Q: The target is a STAS domain-containing protein from an Anaerolineae bacterium.

Target sequence: MTDPVPTIEVKRLERCDLFILHGRIDSSKAPEVEAAFKSVTDQGRFRFVLDMSDVAFVSSAFLRVLMTNHKLAKRFNRGNVYLAAMSPKIVDVLELAGILEMFQIFDSATDAVGAC

Starting minibinder: SRRRRRRRLRARARAISRLIRALEAALDNLPDLESLRRILEGFEYLADAFYNFVKDVFEDPDDEFSDEEFDALMDGYFDLVDRVQELIQAHPQ

Predicted complex (target, then binder):
Amino acid sequence: MTDPVPTIEVKRLERCDLFILHGRIDSSKAPEVEAAFKSVTDQGRFRFVLDMSDVAFVSSAFLRVLMTNHKLAKRFNRGNVYLAAMSPKIVDVLELAGILEMFQIFDSATDAVGAC
Amino acid sequence: SRRRRRRRLRARARAISRLIRALEAALDNLPDLESLRRILEGFEYLADAFYNFVKDVFEDPDDEFSDEEFDALMDGYFDLVDRVQELIQAHPQ
């Protein structure tokens, strides 16, 4: 018996927090993502890298969580939400929603962490 | 002034909310493909207005726009995005 892959893993790094997301981030998963952000923001940290390399789908609920935390992060010097390794399909969703240009986008989580 | 900027942001948020509701109503009563084209054009206009509004909210150093109003607007807007995306996928032309 193998343990299920978590929806989101959080790794604290020196200059940012790395969120590694997995699978379909539908509306049922948005609370887990929201809780992960809260766990980091409660510690006064507001620079996030989202590794989306293993993400097949995102819901509108996920996009809402992203925007809410992006707004919160912008209240703080050097606060930001970096998006990494998105598939073309997910990029198209952000493009349709008109929010793609609000984020710094990276081909890999390594590049995004390096920008922190 | 911070009070004047806050009033202008709220007015823009209400205008965006009205556009969201108008497009939702149009989607609920969609009769044909020409109506579909008009809805998509309206959505493109709305998405541009939404982007510029959020950009101004993010660039406001005083952060005078309320989190509750922002979250409500996000809920409404992204619900509409879902409906538009479904519509596009159903009519790939």

A: All structures and changes in binding here are computed, with no measurement to confirm them.

Q: What does asparagine in place of the binder's Asp63 do?

A: It is predicted to be harmless. This loop aspartate forms salt bridges with the target's Lys71 and Arg75, while neutral asparagine keeps no steady contact. Those bridges appear dispensable, and the starting design remains the baseline.

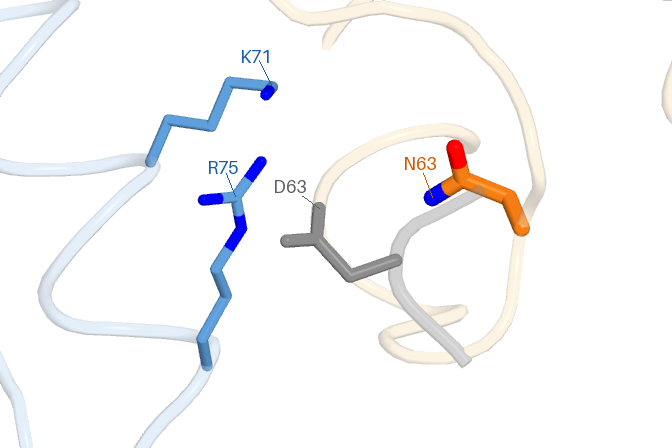
Asparagine in place of Asp63 beside Lys71 and Arg75, with the old side chain gray, the new one orange and target residues blue. In every panel, a dashed line is a polar contact in that particular model; the text goes by what most predictions agree on, which may be fewer bonds.

Q: And alanine in place of Glu68, in the binder's third helix?

A: The design ranks about the same, so the swap is not kept. Neither side chain holds a contact with the target.

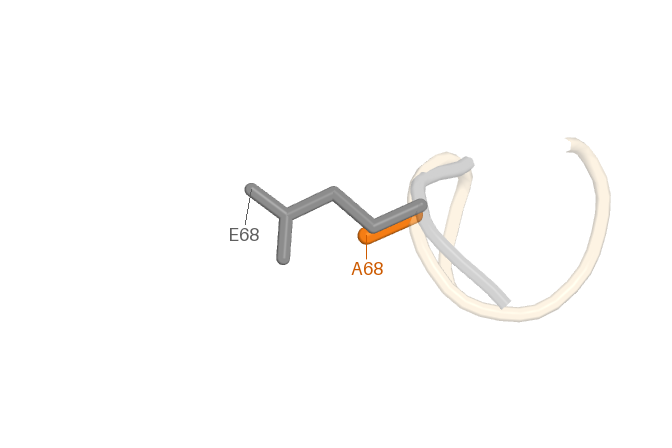
Alanine in place of Glu68, with no target residue close enough to draw.

Q: What about methionine in place of Phe43, with serine in place of Asp71?

A: The pair ranks lower and is dropped. In the binder's second helix, Phe43 rests against the target's Leu96, which methionine only grazes. In the third, serine loses Asp71's hydrogen bond to the target's Thr68, although the binder's Met74 now touches that threonine. Either loss could be responsible.

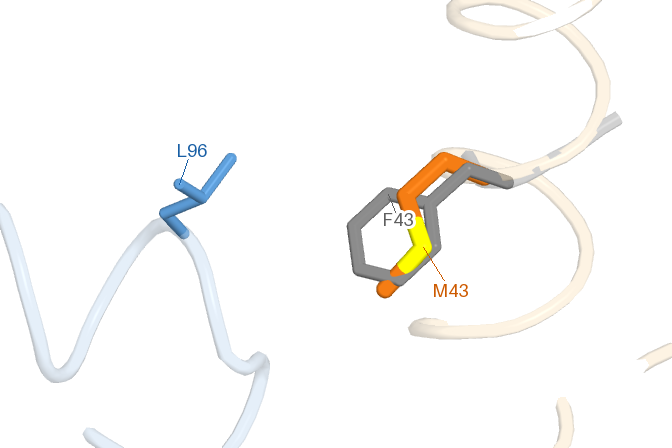
Methionine in place of Phe43, with the target's Leu96.

Q: Suppose the third helix takes arginine in place of Asp67 and methionine in place of Phe70?

A: That design is predicted to bind worse, and the baseline stands. Asp67 pairs with the target's Lys71 and Arg75, and Phe70 lies against Lys71; neither replacement holds a contact. Arginine brings positive charge to a positive patch, a plausible cost, but the swaps are not separated.

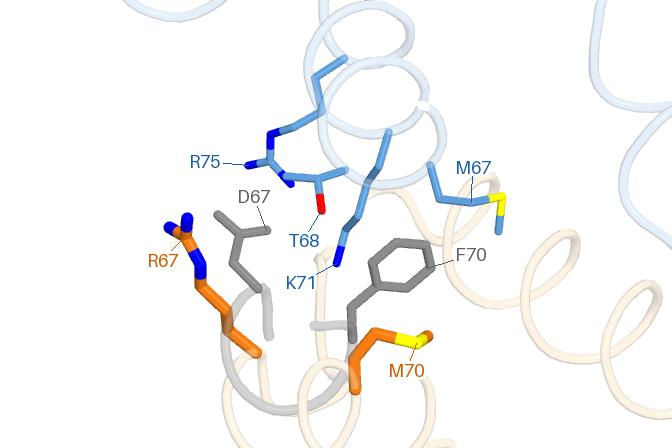
Arginine in place of Asp67 and methionine in place of Phe70, with the target's Met67, Thr68, Lys71 and Arg75.

Q: Does alanine in place of the binder's Glu34 matter?

A: It is predicted to be harmless, and the baseline is unchanged. This second-helix position has no lasting contact with the target before or after.

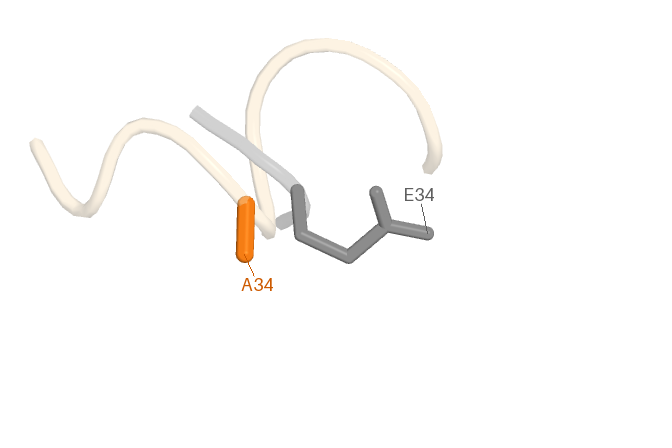
Alanine in place of Glu34, with no target residue near enough to show.

Q: How does the third helix fare with phenylalanine in place of Tyr77 and glutamate in place of Gln85?

A: This step ranks far lower and is discarded. Phenylalanine still touches the target's Ala97 but lacks the hydroxyl that hydrogen-bonds to its backbone. Glutamate still meets the target's Leu96, putting a charge against a nonpolar side chain. Either could hurt, and the binder's Phe50 also loses the target's Ile99.

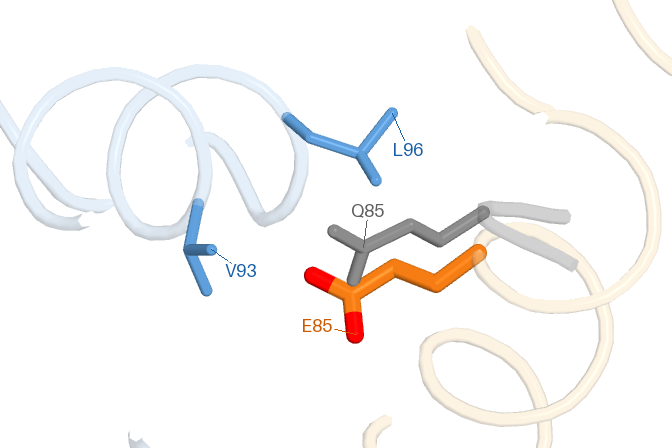
Glutamate in place of Gln85, with the target's Val93 and Leu96.

Q: What comes of glutamine in place of Phe43, together with asparagine in place of Asp63?

A: The design ranks higher and becomes the baseline. Where phenylalanine only leans on the target's Leu96, glutamine's amide hydrogen-bonds to its backbone. Asn63 gives up the salt bridges and just brushes the target's Lys71 and Arg75. The binder's Val81 also reaches Leu96, and its Asp82 bonds to the backbone of the target's Ser60. Since Asn63 alone changes little, Gln43 is the likelier source of the gain, though it is never tried alone.

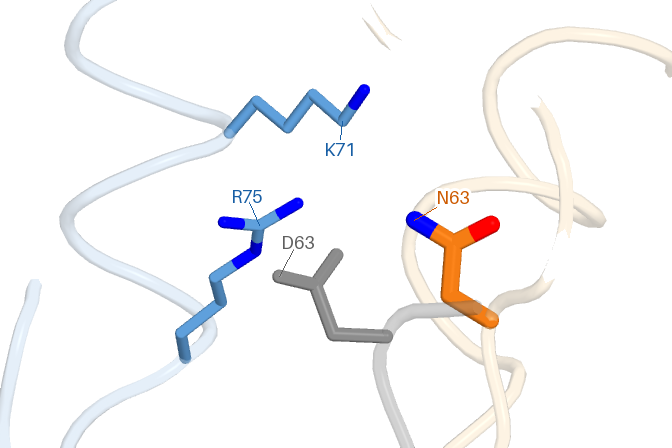
Asparagine in place of Asp63, with the target's Lys71 and Arg75.

Q: And glutamate in place of Asp67, with valine in place of Gln85?

A: Together they are predicted to be very harmful, so neither stays. The longer acid keeps the salt bridge to the target's Lys71 but loses Arg75. Gln85 lies against the target's Val93 in this baseline, whereas the shorter valine only skims Leu96. The binder's Phe78 and Val81 also lose the target's Ala97 and Leu96, respectively. The blame cannot be divided.

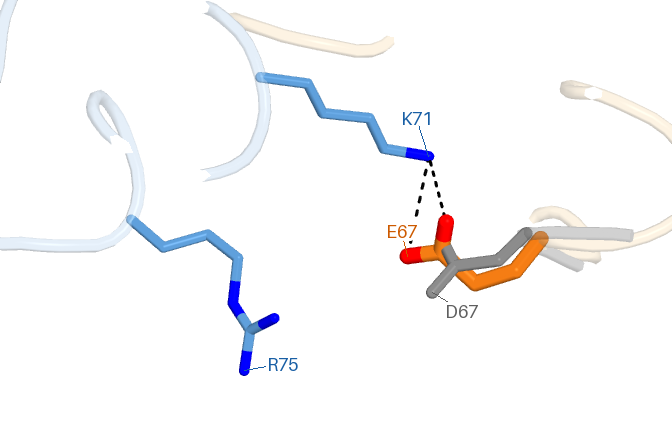
Glutamate in place of Asp67, with the target's Lys71 and Arg75.

Q: What about glutamate in place of Asp82, in the third helix?

A: It is predicted to bind better, giving a new baseline. Both acids touch the target's Ser60 and hydrogen-bond to its backbone, though aspartate's additional bond to that serine is absent here. Farther off, the binder's Val57 and Asn63 engage the target's Lys71, and its Phe58 meets Lys74. The extra reach may let the whole binder settle more comfortably.

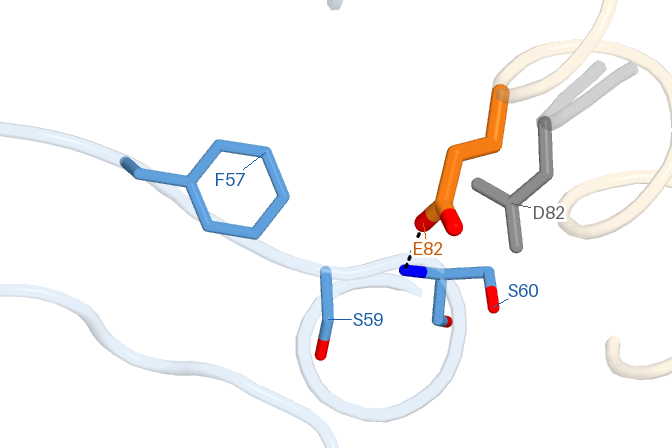
Glutamate in place of Asp82, with the target's Phe57, Ser59 and Ser60.

Q: How about glutamate in place of Phe50 and threonine in place of Val81?

A: The pair ranks far lower and is rejected. In the baseline, Phe50 on the second helix covers the target's Ile99, and Val81 on the third covers Leu96 and Ala97. The variant cannot be placed on the target with confidence, so its contacts are unknown. Both swaps bring polar groups to a nonpolar surface, which may explain the fall.

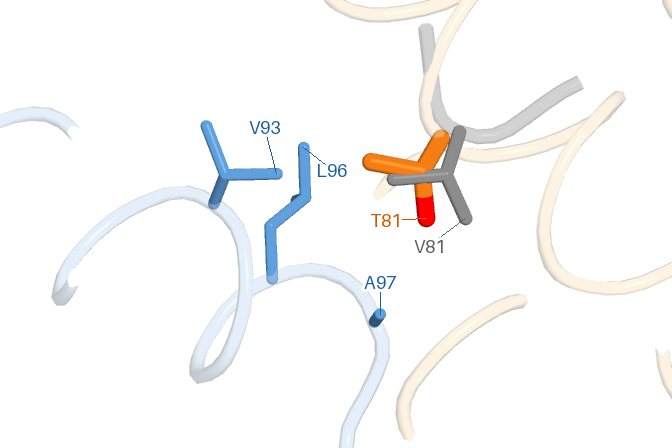
Threonine in place of Val81, laid onto the earlier design's pose, with the target's Val93, Leu96 and Ala97.

Q: What happens with proline in place of Asp79, within the third helix?

A: The swap is predicted to be helpful and joins the baseline. Aspartate hydrogen-bonds to the target's Ser60, while the proline ring sits against it, and the binder's Asp71 gains a salt bridge to the target's Arg64. Proline usually disrupts helices; here a small bend might improve the fit, though that is only an inference.

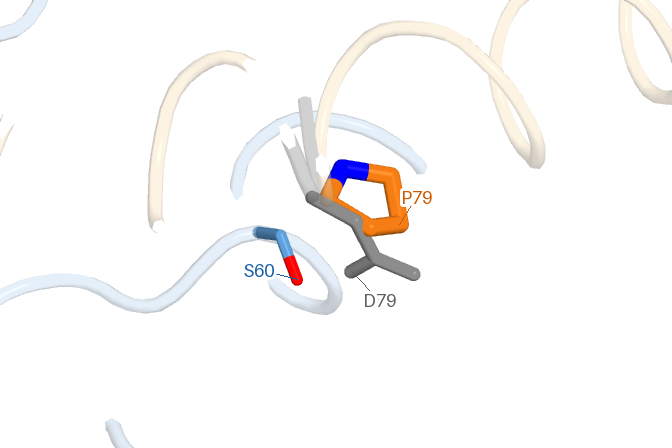
Proline in place of Asp79, with the target's Ser60.

Q: And glutamate in place of Ala15, in the binder's first helix?

A: It ranks lower, so alanine stays. Neither residue has a steady target contact, yet the binder's Val57 loses the target's Lys71, and Asn63 loses both Lys71 and Arg75. The contacts do not explain how the effect travels.

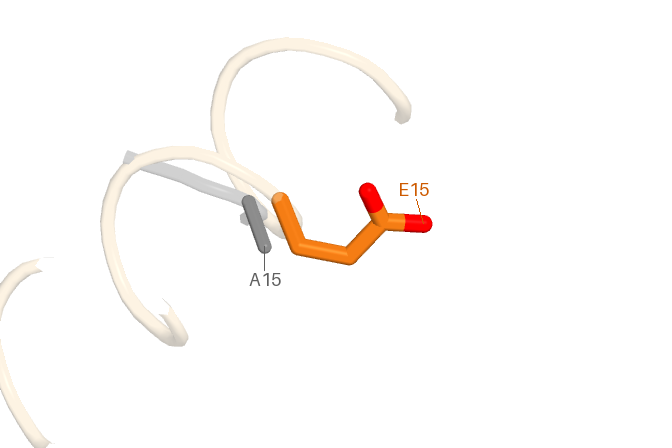
Glutamate in place of Ala15, with no target residue close enough to draw.

Q: What follows from serine in place of Asn63 and histidine in place of Phe78?

A: The design is predicted to bind far worse and is set aside. Phe78, on the third helix, nestles among the target's Ser60, Leu63, Arg64, Met67, Ala97 and Ile99. The more polar histidine keeps only Ser60, with which it forms hydrogen bonds. Serine loses Asn63's hold on the target's Lys71 and Arg75. Vacating the largely nonpolar pocket seems the greater cost, but neither swap is isolated.

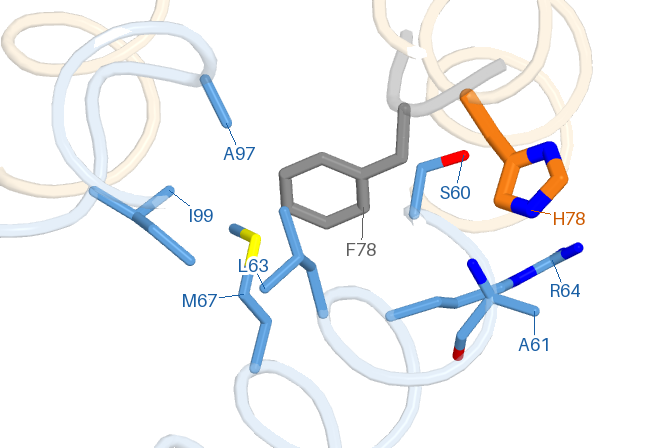
Histidine in place of Phe78, with the target's Ser60, Ala61, Leu63, Arg64, Met67, Ala97 and Ile99.

Q: What does alanine in place of Gln85 do?

A: It is predicted to be harmless, leaving the baseline as it is. Glutamine touches the target's Val93 and Leu96, while alanine scarcely reaches Leu96. That packing seems optional, which casts suspicion on the earlier swaps at binder positions 77 and 67, although glutamate or valine at 85 could carry costs of their own.

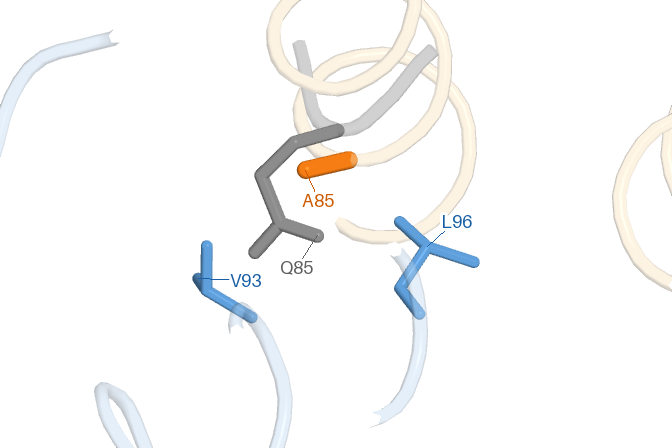
Alanine in place of Gln85, with the target's Val93 and Leu96.

Q: And aspartate in place of Met74, also in the third helix?

A: The design ranks far lower, and methionine is retained. Met74 lies against the target's Arg64 and Met67. Aspartate keeps Arg64 and gains a salt bridge to the target's Lys71, but loses Met67, while the binder's Phe58 comes off Met67 and His70. A new charge pair apparently cannot repay the lost nonpolar packing.

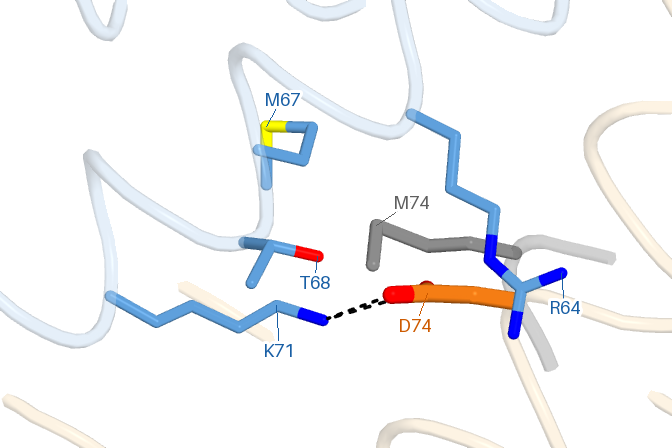
Aspartate in place of Met74, with the target's Arg64, Met67, Thr68 and Lys71.

Q: How does leucine in place of Phe65, in the binder's loop, fare?

A: It is predicted to be harmful and is not adopted. Phe65 makes a backbone hydrogen bond to the target's Lys71, which disappears with leucine. The binder's Asn63 and Phe70 also lose the target's Arg75 and Met67, respectively. Leucine has the same backbone atoms, so the ring may help by shaping the loop.

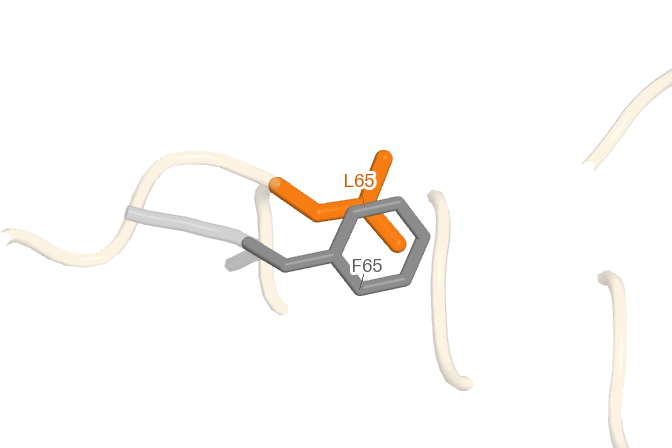
Leucine in place of Phe65, with no target residue near enough to show.

Q: What about arginine in place of Gln89, in the third helix?

A: It ranks about level with the baseline and is not kept. Glutamine only brushes the target's Lys89 and arginine makes no stable contact, so little seems at stake.

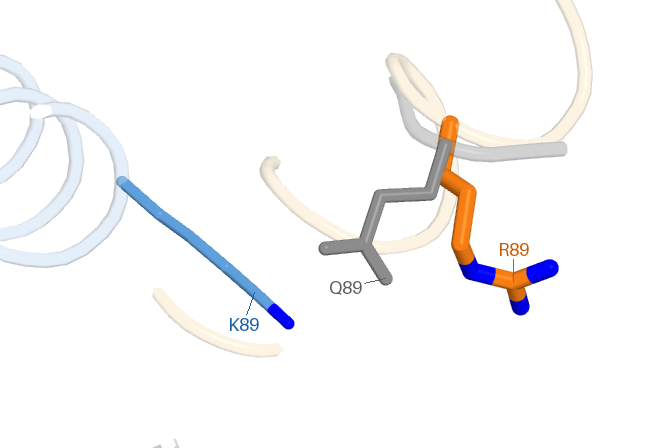
Arginine in place of Gln89, with the target's Lys89.

Q: Which design ranks highest overall?

A: The one carrying the binder's Gln43, Asn63, Pro79 and Glu82. It ranks far higher than the start, and its interface is predicted with confidence.

Final sequence: SRRRRRRRLRARARAISRLIRALEAALDNLPDLESLRRILEGQEYLADAFYNFVKDVFEDPDNEFSDEEFDALMDGYFPLVERVQELIQAHPQ

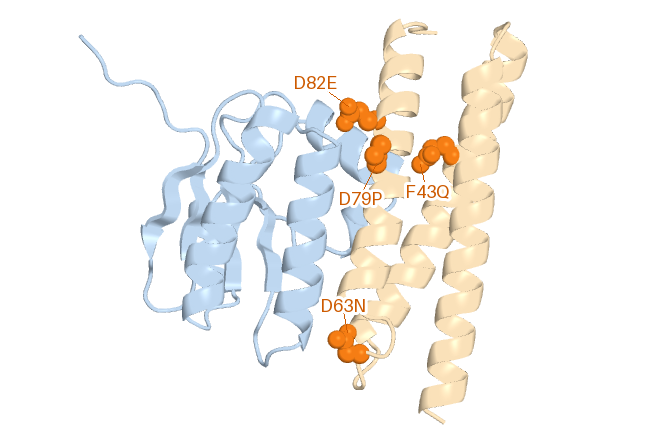
The final complex, with the target pale blue, the binder pale orange and the side chains that differ from the start as orange spheres.

Q: What does this target want from a binder?

A: The predictions favor a nonpolar center on the binder's second and third helices: Met74 and Phe78 over the target's Met67, Phe50 on Ile99, and Val81 on Leu96 and Ala97. Around it they favor hydrogen bonds to the target's backbone, from the binder's Gln43 to Leu96, Tyr77 to Ala97 and Glu82 to Ser60, with Pro79 beside that serine. The target's positive Arg64, Lys71 and Arg75 are met by the binder's Asp67, Asp71 and Asp75, with Phe65 retained in the loop.

Designs rank lower when they put polar or charged groups in that center, replace Asp67, or lose Tyr77's hydroxyl, though only the Met74 swap among these is tried alone. Binder positions 34, 63, 68, 85 and 89 tolerate the single swaps tried, but the result at Ala15 warns that a position without target contacts is not always free to change.